The target is an ASCH domain-containing protein from Actinomycetes, or possibly one domain of it, and the binder is a helical miniprotein of 92 residues.

Target sequence: MKALTIRQPWADAIAHQTKRLENRTWKTNYRGLVLIHAAAAPDRTAIVYGPRPDTRSAVIATARISDCHYSDDGRCCGPWGDENVYHWTLTDVSTLPEPVPCKGRLGLWTPAADIVTAVLEQEREAVR

Starting binder: MDFIDEFKKLLFRSLGEARRRRRRPIELSEEDKELIRRVLEFMEDDDGKEAFFREINRFAESNDRDDDDPDDIEDVMEEMFREAREYKKRLR

The two are predicted to dock like this:
Amino acid sequence: MKALTIRQPWADAIAHQTKRLENRTWKTNYRGLVLIHAAAAPDRTAIVYGPRPDTRSAVIATARISDCHYSDDGRCCGPWGDENVYHWTLTDVSTLPEPVPCKGRLGLWTPAADIVTAVLEQEREAVR
Amino acid sequence: MDFIDEFKKLLFRSLGEARRRRRRPIELSEEDKELIRRVLEFMEDDDGKEAFFREINRFAESNDRDDDDPDDIEDVMEEMFREAREYKKRLR
């Protein structure tokens, strides 16, 4: 199981809106569950409509990386894609009721076991 | 690995340039781009990615002062990767 650190507002765009890809200049062969982690620093160049997301340094959702492909024009996956980067396709997005605080890391990183446990406990309770 | 150490030196220099200039692209020589391209090749497999990000995360922890307006190490690195990919011209 892996985690991916993403700056706000893009992490909330995955968790609460329709963003279903991540833009990266490097590809991944990883397929499977990924924890969506909101970074400590936001993307200060982003224009935010509506309330500014304030969750930082925490896991806020779970998803699945189901594909990774290079996109020339950025349009293959809807409006969230950048051009000339890899698009990592996200499916099965599930937002956590309570963010799980933790420090993020660069790249596709392995979360500590206590973070994974806290996330899975919330998923179990939500199914109830 | 010697070329990852060279990449970290380049990254440190490029962070300094970005912080001084704030809104300008970082400047990369042809030699710098070749080094970055070698890093991208190393990252093609999962073991290479893990090794690379382990070193970069250690570098990031050493540069821990962040505040409101730090140059994000990830932003500089992503720009470096993007510039190095343009080194191998894309076809339209």
């Amino acid at each position: 199981m892996k985690a991916l650190t993403i700056r706000q507002p893009w992490a909330d765009a995955i968790a609460h809106q329709t963003k279903r890809l991540e833009n990266r200049t490097w590809k991944t062969n990883y397929r499977g569950l990924v924890l969506i982690h909101a970074a400590a620093a936001p993307d200060r160049t982003a224009i935010v409509y509506g309330p500014r997301p304030d969750t930082r340094s925490a896991v806020i959702a779970t998803a699945r990386i189901s594909d990774c492909h290079y996109s020339d024009d950025g349009r293959c996956c809807g409006p969230w894609g950048d051009e000339n980067v890899y698009h990592w396709t996200l499916t099965d997005v599930s937002t956590l009721p309570e963010p799980v605080p933790c420090k993020g890391r660069l790249g596709l990183w392995t979360p500590a076991a206590d973070i994974v446990t806290a996330v899975l406990e919330q998923e179990r309770e939500a199914v109830r | 690995m010697d070329f990852i150490d060279e990449f970290k030196k380049l990254l440190f220099r490029s962070l300094g340039e970005a912080r001084r200039r704030r809104r300008r692209p970082i400047e990369l020589s042809e030699e710098d781009k070749e080094l970055i391209r070698r890093v991208l090749e190393f990252m093609e497999d999962d073991d290479g990615k893990e090794a690379f990000f382990r070193e970069i995360n250690r570098f990031a922890e050493s540069n821990d002062r962040d505040d409101d307006d730090p140059d994000d190490i990830e932003d500089v690195m992503e720009e470096m990767f993007r510039e190095a990919r343009e080194y191998k011209k894309r076809l339209r």

The site is built mostly from loops. It includes the target's stretch from R24 to Y30, a second stretch from R105 to L108, and nearby residues such as K2, R7 and Y70. At the start, binder M43, K49, F53 and F81 surround target W26, while binder E44, E61, E74 and D75 pair with target K27, R105, R24 and R7, respectively.

All structures and outcomes here are computed, with each change judged from a predicted complex and nothing measured. Each step modifies the best design so far, called the working design.

The first step, F53W/R85N, probably boosts affinity for the target, according to the model. Binder W53, in helix 3, lies against target W26, L106 and G107, just as the phenylalanine does, and its larger ring may cover that patch more fully. In helix 4, N85 keeps the arginine's hydrogen bond to the target's T25 backbone. Elsewhere, binder E44 gains contacts with target K27 and N29. Neither change can take the credit alone, and both enter the working design.

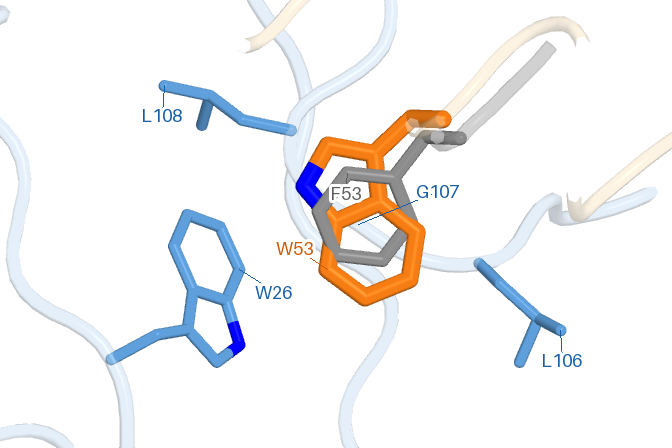
F53W beside target W26, L106, G107 and L108, with the old side chain gray, the new one orange and target residues blue. Each close-up shows one of several predicted models, with close polar atoms joined by dashes; the text follows the consensus of the predictions, so the two can differ.

What I73A/E74G produces is weaker predicted binding. Binder E74 forms salt bridges with target R7 and R24 and rests against L106; glycine gives up both bridges and nearly all of that packing. Alanine also removes I73's marginal contact with target L106. Glycine favors flexible backbones, so it may loosen helix 4 as well. The working design stays as it is.

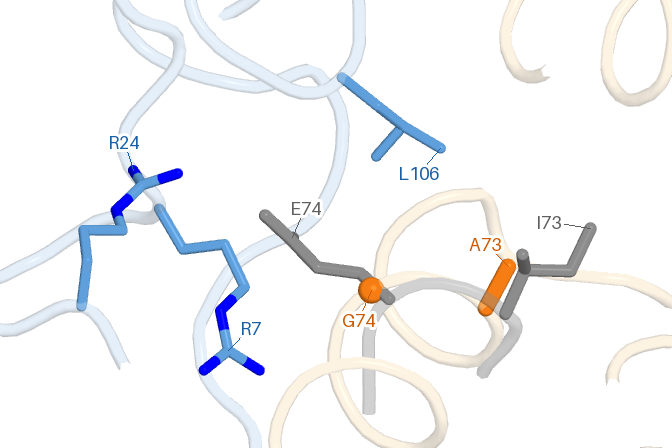
I73A/E74G with target R7, R24 and L106.

Against the working design, the D67E/P70I variant roughly ties on predicted affinity. Neither original residue touches the target consistently, whereas binder E67, in a loop, reaches target A40, and I70, in helix 4, reaches target L106. An added contact need not bring a gain, and the pair is not kept.

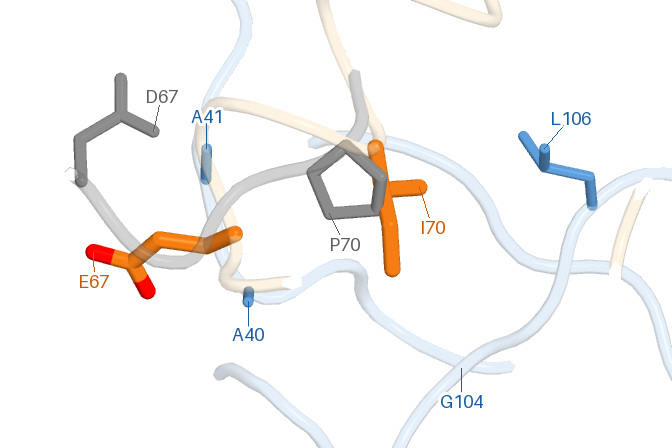
D67E/P70I near target A40, A41, G104 and L106, with the old binder laid onto the new pose.

For W53E/F81T, the prediction is greatly reduced binding, and the model cannot place the binder reliably. In the working design, W53 and F81 both lie against target W26. Exchanging them for a charged side chain and a small polar one plausibly dismantles the nonpolar pocket around that ring, though there are no dependable new contacts to inspect.

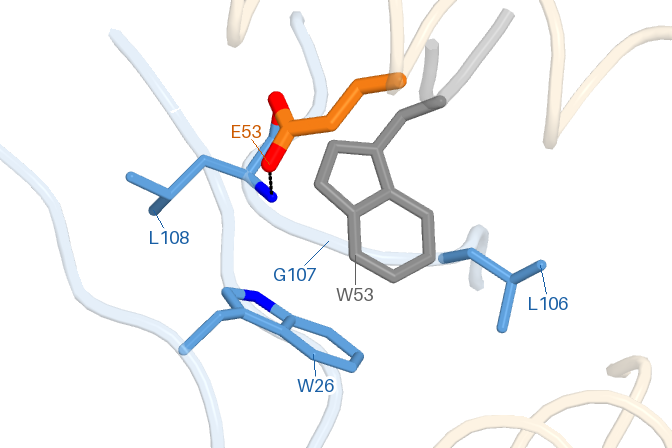
W53E with target W26, L106, G107 and L108.

When you put D46G/D71S into the binder, predicted affinity holds about steady. Binder D46 only grazes target N29 and Y30, so glycine has little to lose there. At binder position 71, serine gives up packing against target R7 but preserves the hydrogen bond, which comes from the binder's backbone and needs no particular side chain. The working design is retained.

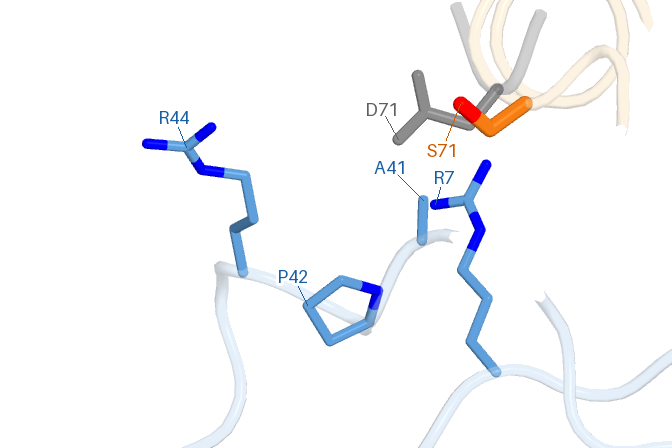
D71S with target R7, A41, P42 and R44.

The modelled interface of E50Q/E61R is likely about as good as that of the working design. Yet two salt bridges from helix 3 disappear, binder E50 with target K2 and binder E61 with target R105, and neither replacement finds a lasting partner. Exposed charge pairs compete with water and often contribute little, which may apply here. Neither change is adopted.

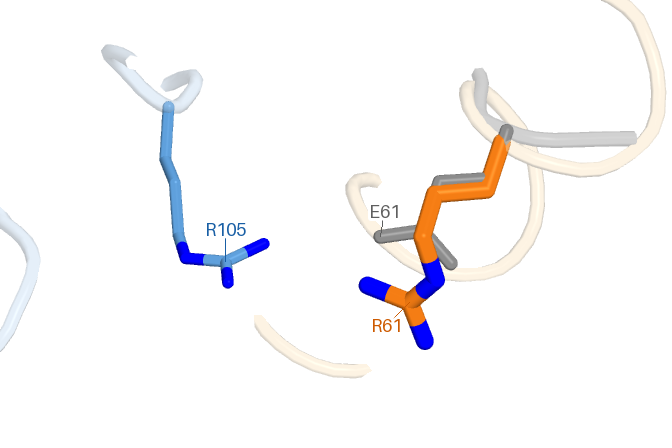
E61R beside target R105.

Per the model, W53D/F81Y probably lowers affinity. Binder Y81 preserves the aromatic contact with target T25 and W26. D53 makes a hydrogen bond to the target's L108 backbone but abandons the tryptophan's packing on W26, L106 and G107, and binder M43 also leaves W26. The loss at position 53 is the likelier cause, suggesting that a polar bond is a poor substitute for a broad ring here.

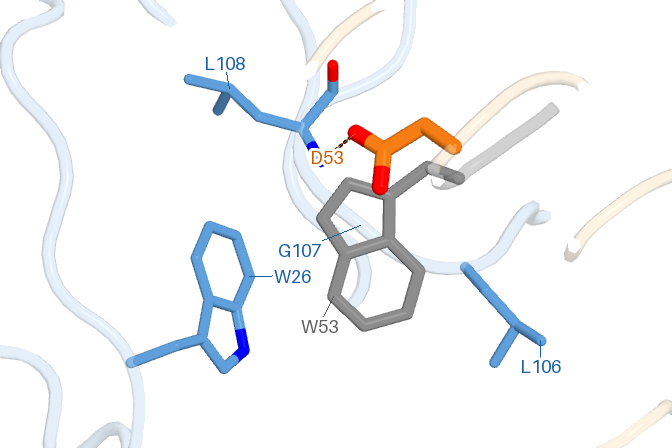
W53D with target W26, L106, G107 and L108.

N85I/K89V produces much weaker binding in the prediction. Both positions lie late in helix 4, where binder N85 bonds to the target's T25 backbone, and K89 hydrogen-bonds to target Y70 and N84 and forms a salt bridge with target D72. Isoleucine and valine side chains can make none of these bonds, and binder E78 loses its hold on target T25 too. This end of the interface appears to need polar groups.

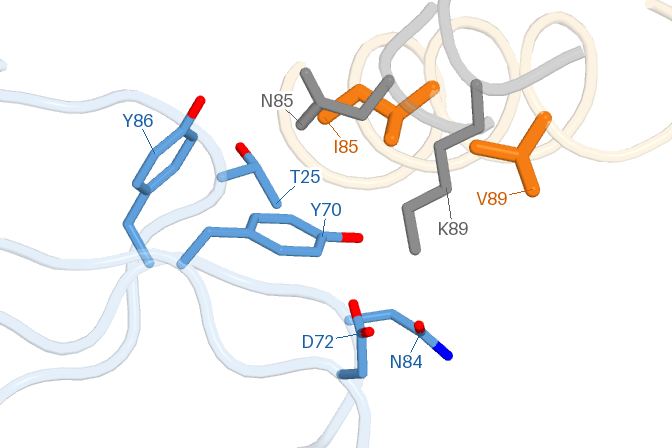
N85I/K89V with target T25, Y70, D72, N84 and Y86.

The I56N/F81L variant loses to the working design on computed affinity. Binder position 56 only brushes target L106 in either form. Leucine at 81 still meets target W26 but no longer reaches T25, and binder M43 and K49 both lose contact with W26. A flat ring at 81 may help organize the pocket, although the polar N56 could also disturb the binder's own packing.

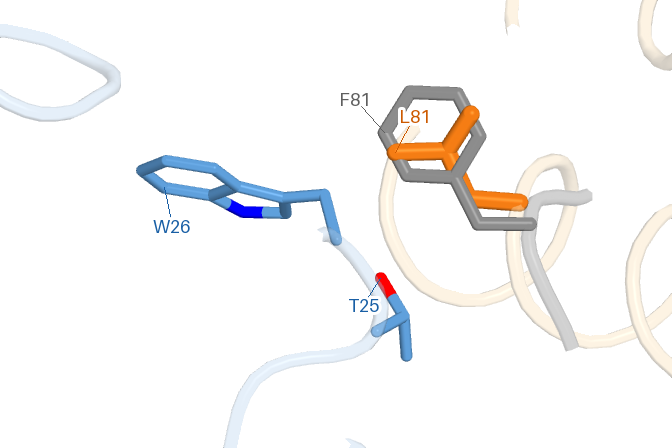
F81L with target T25 and W26.

The predicted call on E44K/E50Q is a large reduction in binding. Binder K44, in helix 2, keeps the backbone hydrogen bond to target N29 but no longer lies against target K27. Q50 loses the salt bridge to target K2, and binder K89 loses part of its hold around target Y70 and D72. Since Q50 is tolerated alongside R61, suspicion falls on K44, which puts a positive charge beside a target lysine.

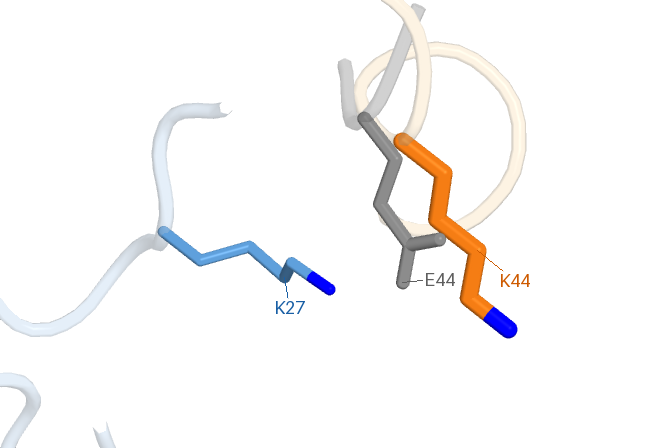
E44K beside target K27.

Put E61Q/D75S into the binder and modelled affinity falls. The salt bridges from binder E61 to target R105 and from binder D75 to target R7 dwindle to glancing contacts, and binder D71 loses its backbone bond to R7. The bridge at 61 has already seemed dispensable, so the weakened hold on R7 is the more plausible explanation.

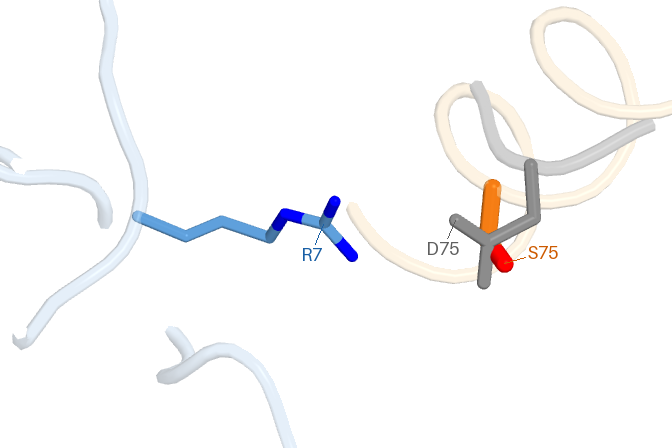
D75S beside target R7.

D75E/N85R likely gives a poorer modelled interface than the working design. Binder E75 still pairs with target R7, and R85 still bonds to the target's T25 backbone. The losses are elsewhere, between binder E44, K49 and K89 and target K27, W26 and Y70, respectively, though new hydrogen bonds also appear. Longer side chains may shift the fit, but the contacts do not settle the cause.

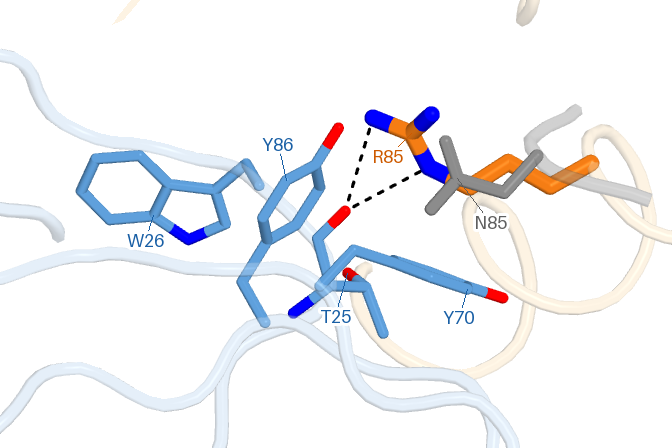
N85R with target T25, W26, Y70 and Y86.

According to the model, N57M/N85T probably lowers affinity sharply, leaving no trustworthy bound arrangement. Binder N57 normally nestles against target R105 and L106 and bonds to the L106 backbone, while N85 bonds to the target's T25 backbone. Methionine cannot supply an equivalent bond, and threonine may be too short to do so. The binder may thus lose an anchor on each loop at once.

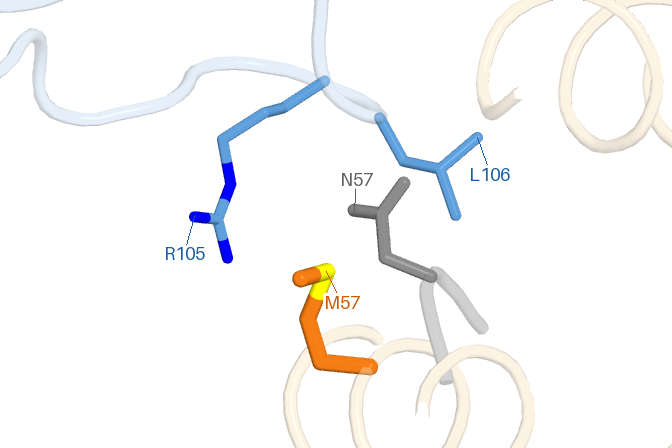
N57M with target R105 and L106.

What D69Q/E74S produces is essentially unaltered predicted binding. Binder Q69 drops a loop salt bridge to target R44, and S74 gives up the bridges to target R7 and R24 along with most of the packing on L106. This revises our reading of I73A/E74G: the loss there may owe more to glycine, or to trimming I73, than to the missing charge. The working design is unchanged.

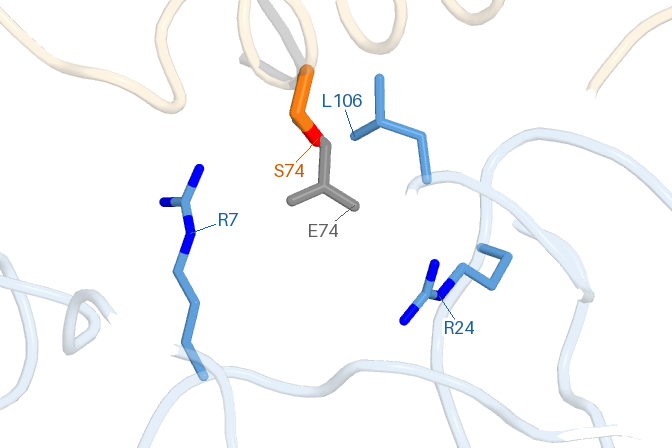
E74S with target R7, R24 and L106.

Against the working design, E44Q/E61H loses heavily on predicted affinity. Binder Q44 retains the glutamate's contacts with target K27 and N29. H61 merely skims target G104 and R105 in place of the salt bridge, and binder K89 loses its bond to target N84. These differences do not readily explain so large a drop. Both variants that remove the negative charge at binder position 44 fare badly, however, hinting that it matters near target K27.

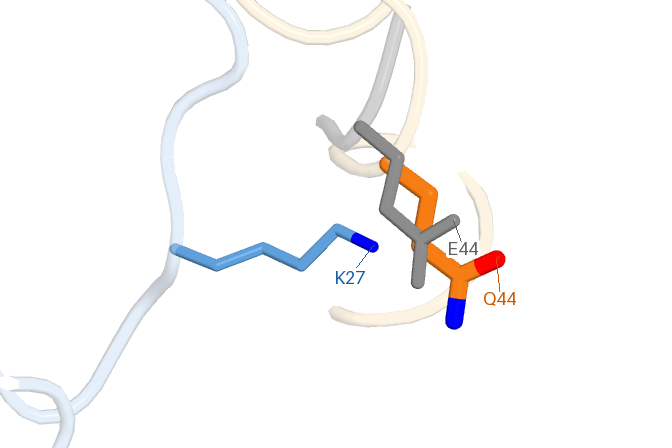
E44Q beside target K27.

For K49L/E78H, the predicted call is enhanced binding. Binder K49 lies against target W26 and T28, whereas leucine touches W26 and L108, bringing a fully nonpolar side chain to two hydrophobic partners. Binder H78 keeps the glutamate's packing on target T25 without its hydrogen bond. A better enclosure for W26 is a reasonable inference, but the two changes are not tested apart. Both join the working design.

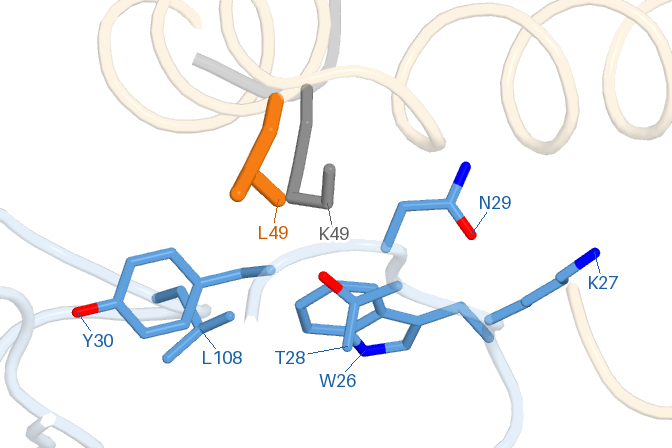
K49L with target W26, K27, T28, N29, Y30 and L108.

When N57D/E61T goes into this updated binder, predicted affinity falls steeply. D57 gains a salt bridge to target R105 as position 61 loses one, but it gives up the asparagine's packing and backbone hydrogen bond at target L106. Asparagine can donate a hydrogen bond and charged aspartate cannot, which may explain why so similar a shape fares poorly. The pair is discarded.

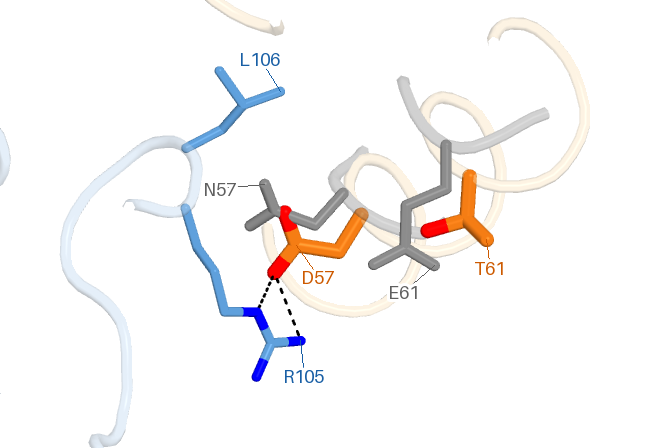
N57D/E61T with target R105 and L106.

The best design overall carries K49L/F53W/E78H/R85N. Its modelled interface is confident, and it is predicted to bind far better than the starting binder.

Final binder: MDFIDEFKKLLFRSLGEARRRRRRPIELSEEDKELIRRVLEFMEDDDGLEAFWREINRFAESNDRDDDDPDDIEDVMHEMFREANEYKKRLR

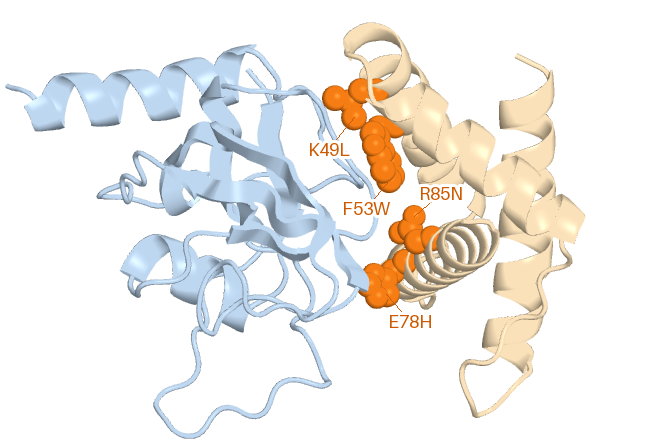
The whole final complex, with the target pale blue, the binder pale orange and side chains that differ from the start shown as orange spheres.

The predictions favor, above all, a nonpolar enclosure for target W26. Binder L40, M43, L49, W53 and F81 supply it, with L49 extending to target L108 and W53 to L106 and G107. Large aromatic rings at 53 and 81 and an aliphatic side chain at 49 suit this region, while variants with an acid at 53 or a smaller residue at 81 fare worse.

Around that center, they favor well-placed polar groups. Binder N57 and N85 bond to the target backbone at L106 and T25, H78 rests on T25, and K89 engages target Y70, D72 and N84. Binder E44 near target K27 and D75 near target R7 also look worth keeping, whereas the salt bridges from binder positions 50, 61, 69 and 74 can each be lost in at least one variant at little predicted cost. Because all changes come in pairs, these assignments remain inferences. The predictions argue against stripping rings from around target W26, removing the negative charge at binder position 44, and replacing the hydrogen-bond donors at binder positions 57, 85 and 89 with side chains that cannot do their job.